# Tuning a minibinder against a DUF2961 protein

The target is a DUF2961 domain-containing protein from an Anaerolineales bacterium, and the sequence here may cover just one domain.

Target sequence: MLFKAEITAPVNTVADIAQGRPTYATPLRLRVYPGKVTRVWFGFPKGCFGLAHLMVAHQGVQAWPWSPLESFHWNDYMFTFEDSFPLTAQPFEFVLHAWSYDDFYPHTLTFMCFVEPAKRELSPEQMRQVYADLGVSPTGGL

The starting minibinder, 63 residues long: MDREFLEMLELRAERLVREYGSDPEEFERIFRIYVRILSKGSGDSEEEIERELRRHIEEARRQ

A model of the two together, with the target as the first chain:
């Protein structure tokens, strides 16, 4: 199952640039499916020039990048790599954090993940909650 | 250096001259912030970024 979200790194405000700090987007929640994340993508449009940053958290802990104190930032590029990230307990979600040092333009960044679904490990009641959180039918159509 | 990146340096040089040109201490402070941020963002050295940014500052002052 492929999940996708876009988050806009905002224009760096006058107050923030004057203090040498970035401006932060409102964090964005991406609801996903129980299982295992086997591949991820981090997309940066043309014009970012490394000024827009992306980090993804799960349950309050940095998931990507897995190098501490790092974030993804690039220009006209999509990072992609394999992983084995378990999604075994509620909430089945990621939180996207984006920030930018670009005091002229906002940038819309992309996160995607491929989830290898867990099968028959959850009760029918638990699965109803998963589908409700995704806003889809119990048949799991994308 | 990418043409769009050079345009971005030009915009920052123009802002530095326009908004901080009358305050040498604040100008230098914001200039150093731009050099650091743009170097980390592009992967170019701070020396290269500074050289290009100063060139654009001189251009902006002549206008």
């Amino acid at each position: 199952m492929l999940f996708k979200a876009e988050i806009t790194a905002p224009v760096n405000t006058v107050a923030d640039i004057a203090q040498g700090r970035p401006t932060y987007a409102t964090p964005l929640r991406l609801r996903v499916y129980p299982g295992k994340v086997t591949r991820v993508w981090f997309g940066f449009p043309k014009g970012c020039f490394g000024l827009a940053h992306l980090m993804v958290a799960h349950q309050g802990v940095q998931a990507w990048p897995w190098s501490p104190l790092e974030s993804f930032h690039w220009n006209d590029y999509m990072f992609t790599f394999e992983d084995s990230f378990p999604l075994t307990a509620q909430p089945f979600e990621f939180v996207l954090h984006a920030w930018s040092y670009d005091d002229f333009y906002p940038h819309t960044l992309t996160f995607m993940c491929f989830v290898e679904p867990a099968k028959r490990e959850l009760s029918p009641e638990q699965m109803r909650q998963v589908y409700a959180d995704l806003g889809v039918s119990p048949t799991g159509g994308l | 250096m990418d043409r769009e990146f050079l345009e971005m340096l030009e915009l920052r040089a123009e802002r530095l001259v326009r908004e901080y040109g009358s305050d040498p201490e604040e100008f230098e402070r914001i200039f150093r912030i731009y050099v650091r941020i743009l170097s980390k963002g592009s992967g170019d050295s701070e020396e290269e970024i500074e050289r290009e940014l100063r060139r654009h500052i001189e251009e902006a002052r002549r206008q």

The site consists mostly of target loops. It includes a hydrophobic patch at F49 and L51 near the positively charged K46, an acidic and aromatic stretch from Y101 to Y105, and an edge around A18 and G20. The binder lays two helices across it.

All structures and outcomes here come from computation, not from experiment. Each candidate is compared with the parent sequence, meaning the best design up to that point.

## R29W + R36V

Does R29W + R36V bind better or worse than the starting design? Worse: predicted binding drops, and the parent sequence stays.

On binder helix 2, R29 hydrogen-bonds to the backbone of target A18, while R36 only grazes target G20. With both arginines replaced by hydrophobic residues, the binder cannot be placed reliably. The missing hydrogen bond may matter, but so may the lost charge.

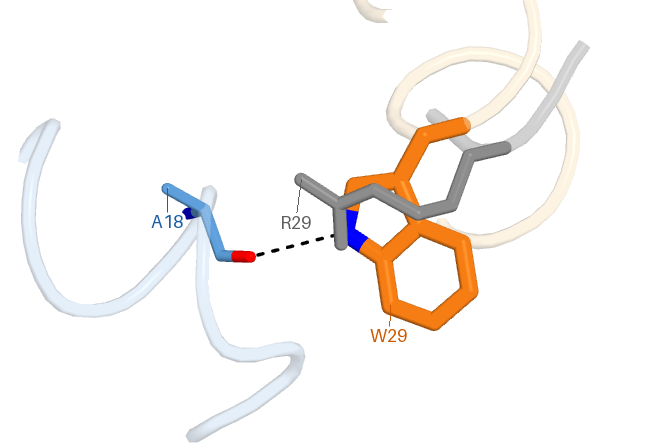
R29W beside target A18, with the old side chain in gray, the new one in orange and the target in blue. Each close-up shows one of several predicted models, with close polar atoms joined by dashes; the text goes by what most predictions agree on, which may be fewer bonds.

## L11M

Is binding preserved, improved or reduced after L11M? Reduced, by prediction, so leucine stays.

L11 on binder helix 1 rests against the ring of target F104. Methionine is also hydrophobic, though unbranched and more flexible, yet this candidate has no dependable pose. The contacts do not explain why.

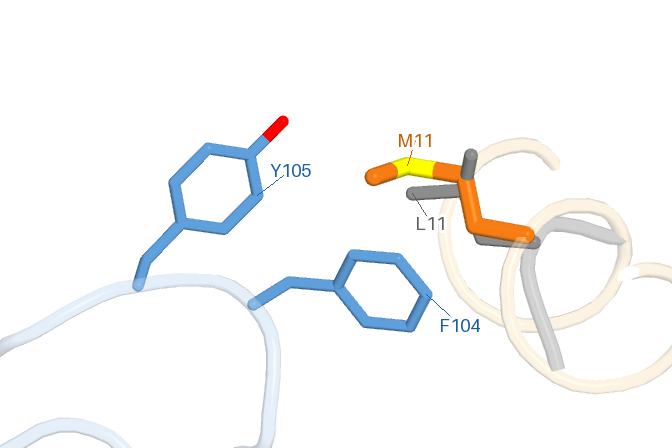
L11M next to target F104 and Y105.

## G41A

How would G41A change the interaction? It is predicted to strengthen it, and A41 joins the parent sequence.

G41 on binder helix 2 hardly reaches target F49 and G50. Alanine adds a methyl group that settles against target G50 and L51, although binder L38 loses its own contact with L51. The methyl plausibly fills a small gap, and alanine also favors a helix more than glycine does.

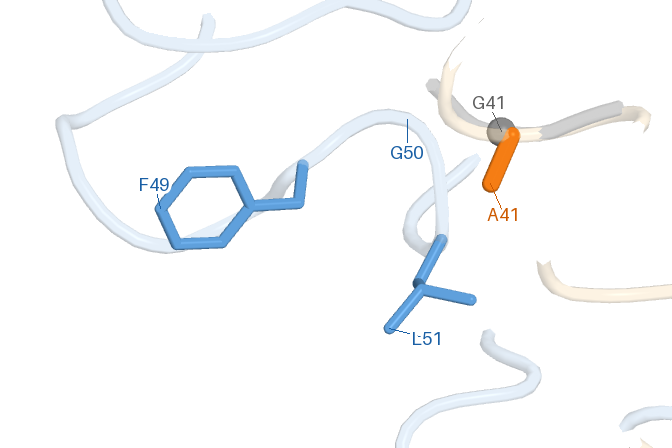
G41A with target F49, G50 and L51.

## L11F + R12I + R15L

Is L11F + R12I + R15L a better or worse binder than the parent sequence? Far worse in the prediction, and it is dropped.

All three original helix 1 residues lie against target F104. Binder R12 also forms salt bridges with target D102 and D103, while binder R15 holds D103 through both its charge and its backbone. The candidate finds no convincing placement, probably in part because isoleucine and leucine offer those acids no partner.

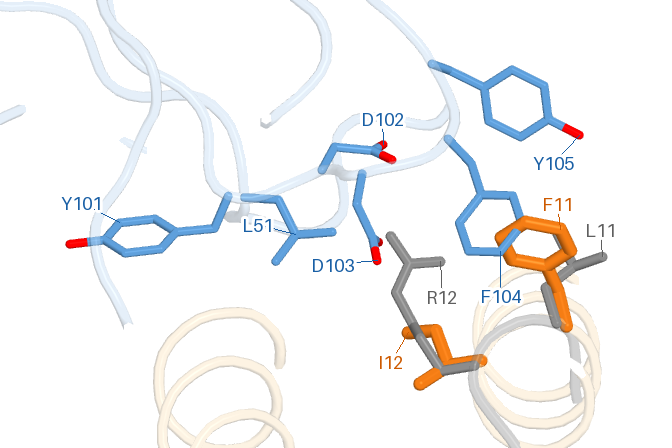
R12I and L11F, overlaid on the parent pose, with target L51 and Y101 through Y105.

## F5H + L11W + A41V

What happens to binding after F5H + L11W + A41V? Predicted binding is greatly reduced, and the parent sequence stands.

In the parent, binder F5 meets target F49, binder L11 meets target F104, and binder A41 fits against target G50 and L51. Histidine is more polar than phenylalanine, while tryptophan and valine add bulk. No trustworthy pose emerges, so poorer packing and crowding are both only possibilities.

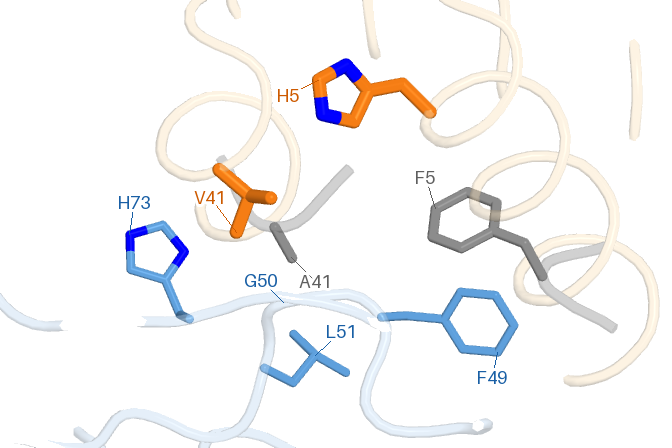
A41V and F5H with target F49, G50, L51 and H73.

## E4D + S42T

What would E4D + S42T do to the interaction? It is expected to strengthen it, and both substitutions carry forward.

On binder helix 1, the shorter D4 keeps glutamate's salt bridge to target K46 and its contact with target F49. On helix 2, T42 only brushes F49, as serine does. Binder M8 loses its packing with target L51. None of this clearly accounts for the gain.

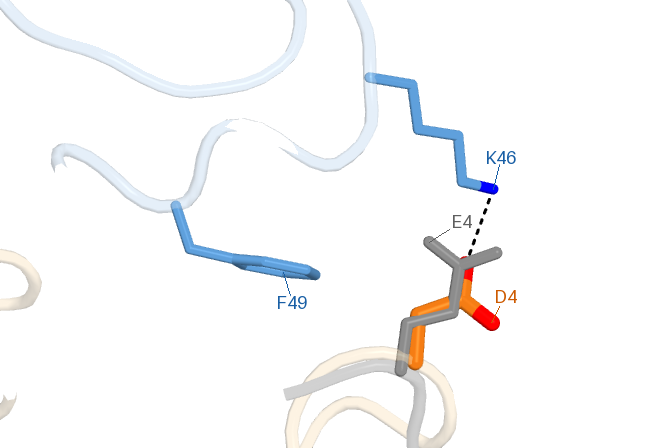
E4D beside target K46 and F49.

## D4L + L11V + R12M

Would D4L + L11V + R12M bind better or worse? Far worse: computed binding falls sharply, and nothing is kept.

These helix 1 substitutions remove the charges that pair binder D4 with target K46 and binder R12 with target D102 and D103. Valine also shortens the side chain that now reaches target F104 and Y105. The resulting pose is uncertain, with the lost charge pairing a likely contributor.

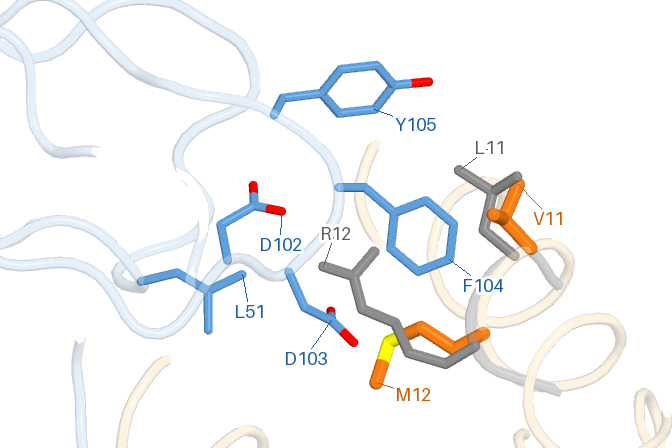
R12M and L11V, overlaid on the parent pose, with target L51 and D102 through Y105.

## F5E + L11N + R12K

Does F5E + L11N + R12K preserve, improve or reduce binding? It greatly reduces predicted binding and is set aside.

Binder E5 scarcely meets target F49, where phenylalanine packs, and binder N11 keeps target F104 but loses Y105. Binder K12 still pairs with target D103 but gives up D102 and F104. Nearby, packing against D103 passes from binder Y34 to R15. Thinner coverage of the aromatic rings and the lost salt bridge may both contribute.

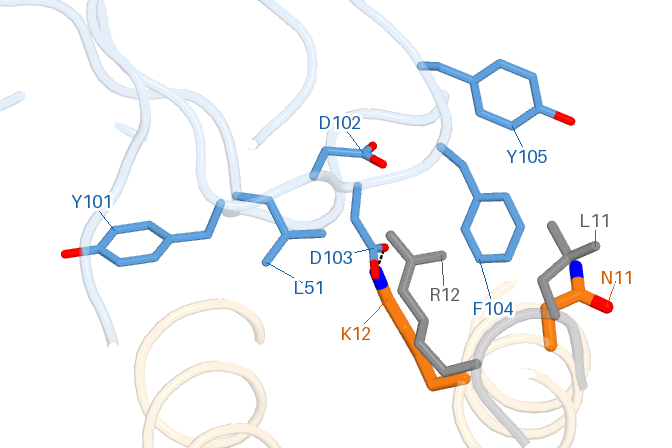
R12K and L11N with target L51 and Y101 through Y105.

## R12N + I33V + K40L

How would R12N + I33V + K40L affect the interaction? It is predicted to weaken it severely, leaving the parent sequence in place.

Asparagine is short and neutral, so it cannot reproduce binder R12's salt bridges to target D102 and D103. On binder helix 2, I33 sits against target G20 and K40 just skims target H73. R12N is the natural suspect, but it is not isolated, and there is no reliable pose to inspect.

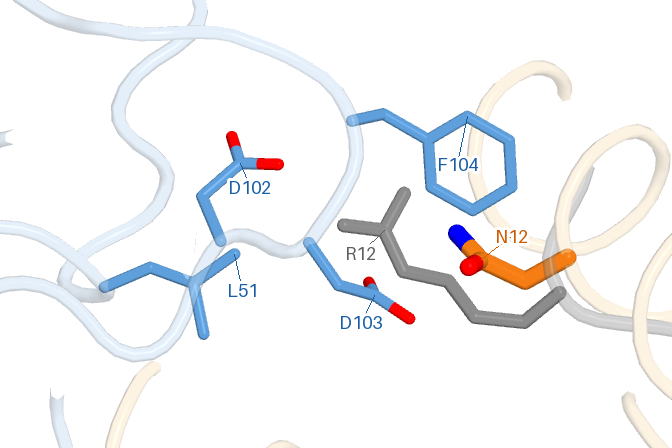
R12N, overlaid on the parent pose, with target L51, D102, D103 and F104.

## D2E + L11E

Does D2E + L11E make a better or worse binder? Worse: modelled binding drops, and the pair is not adopted.

Binder residue 2, in a loop, trades a faint contact with target F49 for one with K46. Binder E11 retains leucine's packing against target F104 and Y105 and adds a hydrogen bond to Y105. That bond may not repay the cost of placing a negative charge against aromatic rings near an acidic patch.

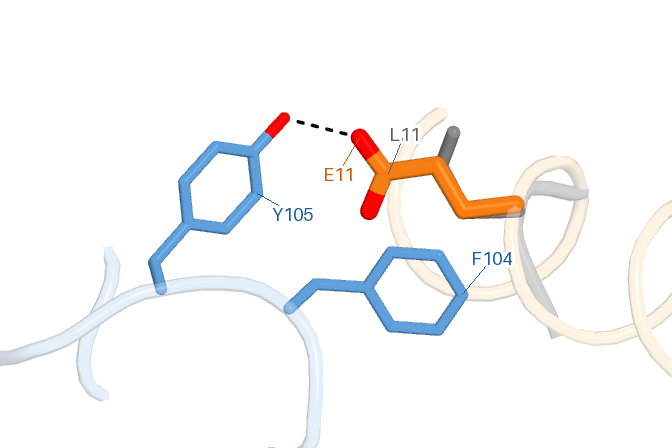
L11E beside target F104 and Y105.

## D2E + M8A + L11M

How does binding respond to D2E + M8A + L11M? It is predicted to improve, and all three substitutions enter the parent sequence.

Binder E2 keeps a light touch on target F49 and adds one on N75. On helix 1, the smaller A8 still meets target F49, and M11 covers target F104 and Y105 as leucine does. L11M alone fares worse in the starting design, so context appears to matter. Trimming residue 8 might help the helix settle, but the contacts do not establish this.

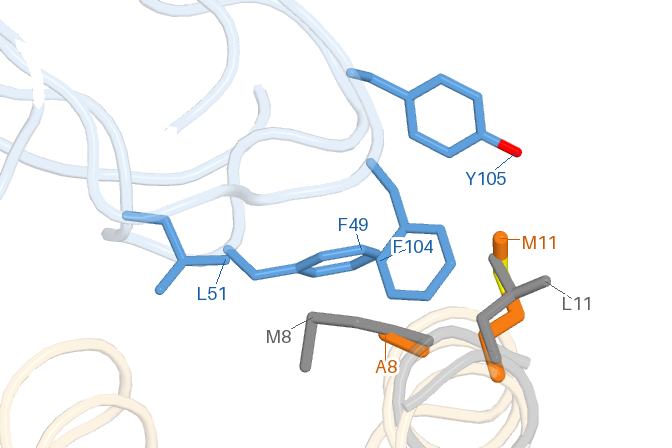
L11M and M8A with target F49, L51, F104 and Y105.

## D4A + L38I

How would D4A + L38I alter the interaction? It is expected to weaken it greatly, so both parent residues stay.

Binder A4 still touches target F49 but cannot form aspartate's salt bridge with K46. On binder helix 2, L38 is back against target L51 in this parent, whereas isoleucine, which branches closer to the backbone, makes no lasting contact. Either loss could drive the result.

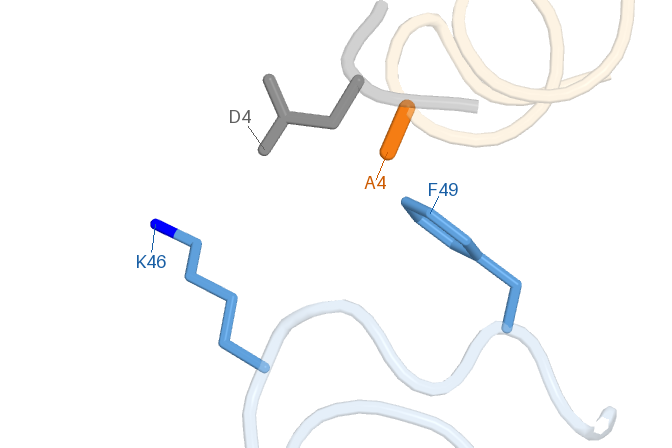
D4A with target K46 and F49.

## E26K + I33V

Is E26K + I33V better or worse than the parent sequence? Neither: predicted binding is about the same, and the parent is retained.

Position 26 on binder helix 2 makes no consistent contact with either charge. Binder V33 keeps isoleucine's contact with target G20 and adds I17, while binder I30 picks up target A18. This edge seems to accept a smaller side chain, though the added contacts bring no evident benefit.

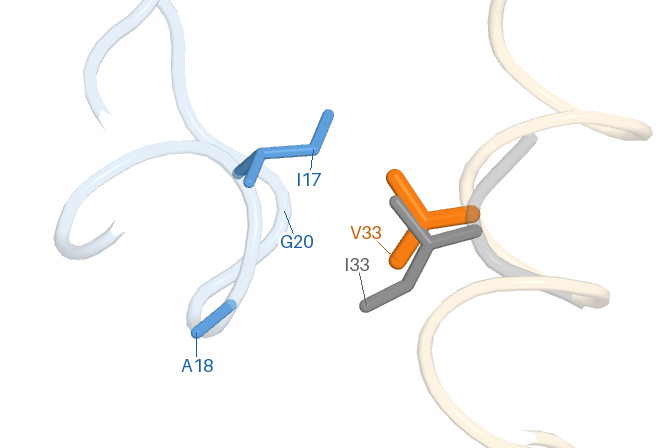
I33V near target I17, A18 and G20.

## D4Q + I37V + T42S

Is binding preserved, improved or reduced with D4Q + I37V + T42S? Reduced, according to the prediction, and the candidate is dropped.

Neutral Q4 on the binder stays against target F49 but loses the K46 salt bridge, as alanine does. On helix 2, V37 keeps isoleucine's contact with target Y101, while S42 loses threonine's slight touch on F49. Binder L38 also leaves target L51, and binder R29 gains packing on target A18. The missing charge is again plausible as a cause, but not isolated.

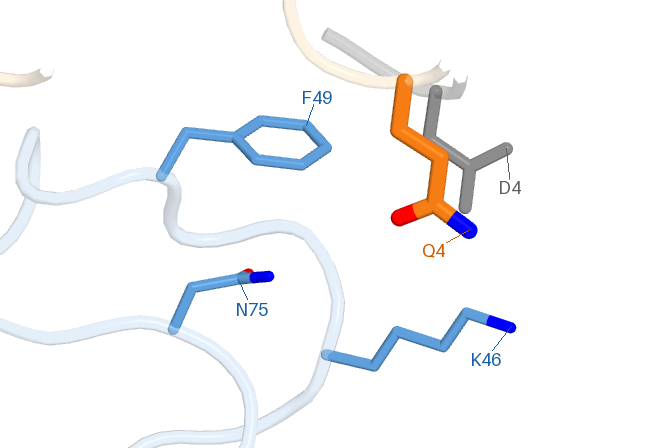
D4Q with target K46, F49 and N75.

## R29S + Y34W + I37M

What would R29S + Y34W + I37M do to the interaction? It would weaken it greatly, by prediction, and none of it carries forward.

Along binder helix 2, R29 hydrogen-bonds to the backbone of target A18, Y34 both packs against and hydrogen-bonds to target D103, and I37 leans on target Y101. Serine has far less reach, tryptophan lacks tyrosine's hydroxyl, and methionine changes the packing shape. Without a credible pose, their effects cannot be separated.

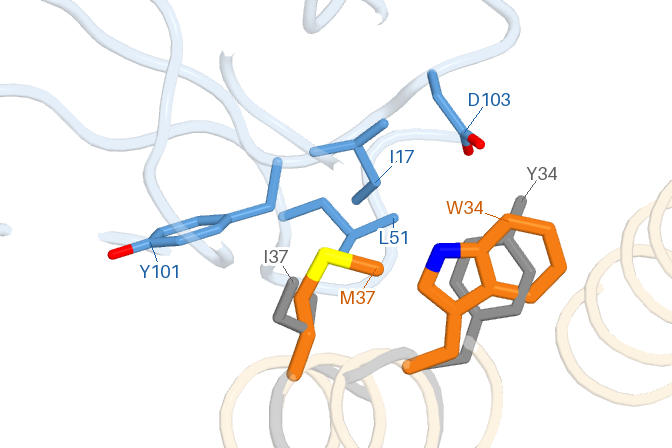
I37M and Y34W, overlaid on the parent pose, with target I17, L51, Y101 and D103.

## E10R + K40P + D44Y

Would E10R + K40P + D44Y bind better or worse? Neither: computed binding is about level, so the parent sequence stays.

Binder positions 10, on helix 1, and 44, in a loop, have no stable target contact before or after. P40 skims target H73 as lysine does, and binder T42 now packs against target F49. Proline often disrupts helices, but may be tolerated this near the end of helix 2.

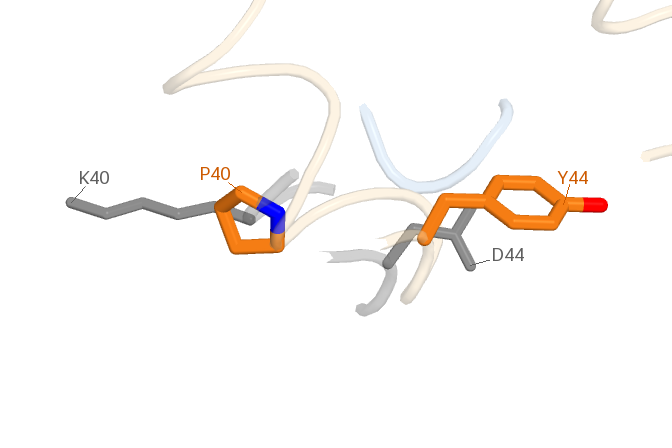
K40P and D44Y on the binder, with no target residue near enough to draw.

## R15L

Is binding preserved, improved or reduced after R15L? Greatly reduced in the prediction, so arginine stays.

R15 on binder helix 1 forms a salt bridge with target D103, hydrogen-bonds to its backbone and lies against target F104. Leucine could offer packing but neither polar interaction, and the binder no longer docks convincingly. As a lone substitution, this suggests that hydrophobic contact is not enough here.

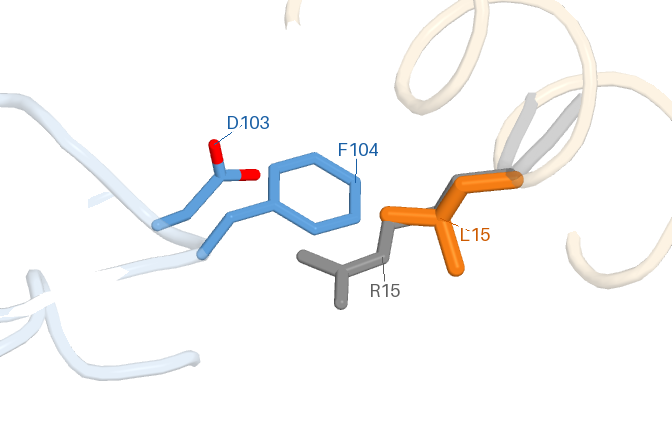
R15L, overlaid on the parent pose, with target D103 and F104.

## The resulting design and what the target wants

The best design is the D2E + M8A + L11M candidate, which also inherits G41A and E4D + S42T. It is predicted to bind far better than the start, with a confidently modelled interface.

Final sequence: MERDFLEALEMRAERLVREYGSDPEEFERIFRIYVRILSKATGDSEEEIERELRRHIEEARRQ

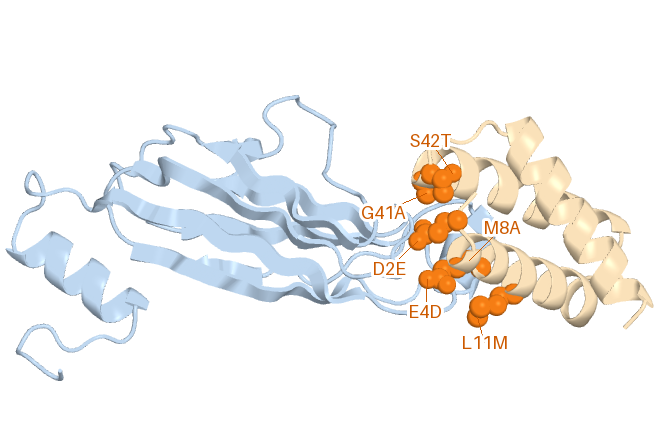
The whole final complex, with the target in pale blue, the binder in pale orange and side chains that differ from the start as orange spheres.

The predictions favor charge pairing at both ends of binder helix 1. Arginines at 12 and 15 engage the target's D102 to F104 stretch, and an acid at 4, here aspartate, pairs with target K46. Every candidate that replaces either arginine or neutralizes position 4 fares worse, though only R15 is tested alone.

Between these charges, the predictions favor hydrophobic packing: binder F5 and a small A8 against target F49, and binder M11, in this context, against target F104 and Y105. On helix 2 they favor alanine at 41 against target G50 and L51, with L38 also on L51. Binder I37 covers target Y101, isoleucine or valine at 33 meets target G20, and binder R29 and Y34 supply hydrogen bonds to target A18 and D103, respectively.

The computed results argue against trading salt bridges for hydrophobic side chains. More tentatively, since these substitutions come in groups, they also argue against polar residues at binder positions 5 and 11, aromatic ones at 11, and extra bulk at 41. Binder positions 10, 26, 40 and 44 appear to leave the most room for change.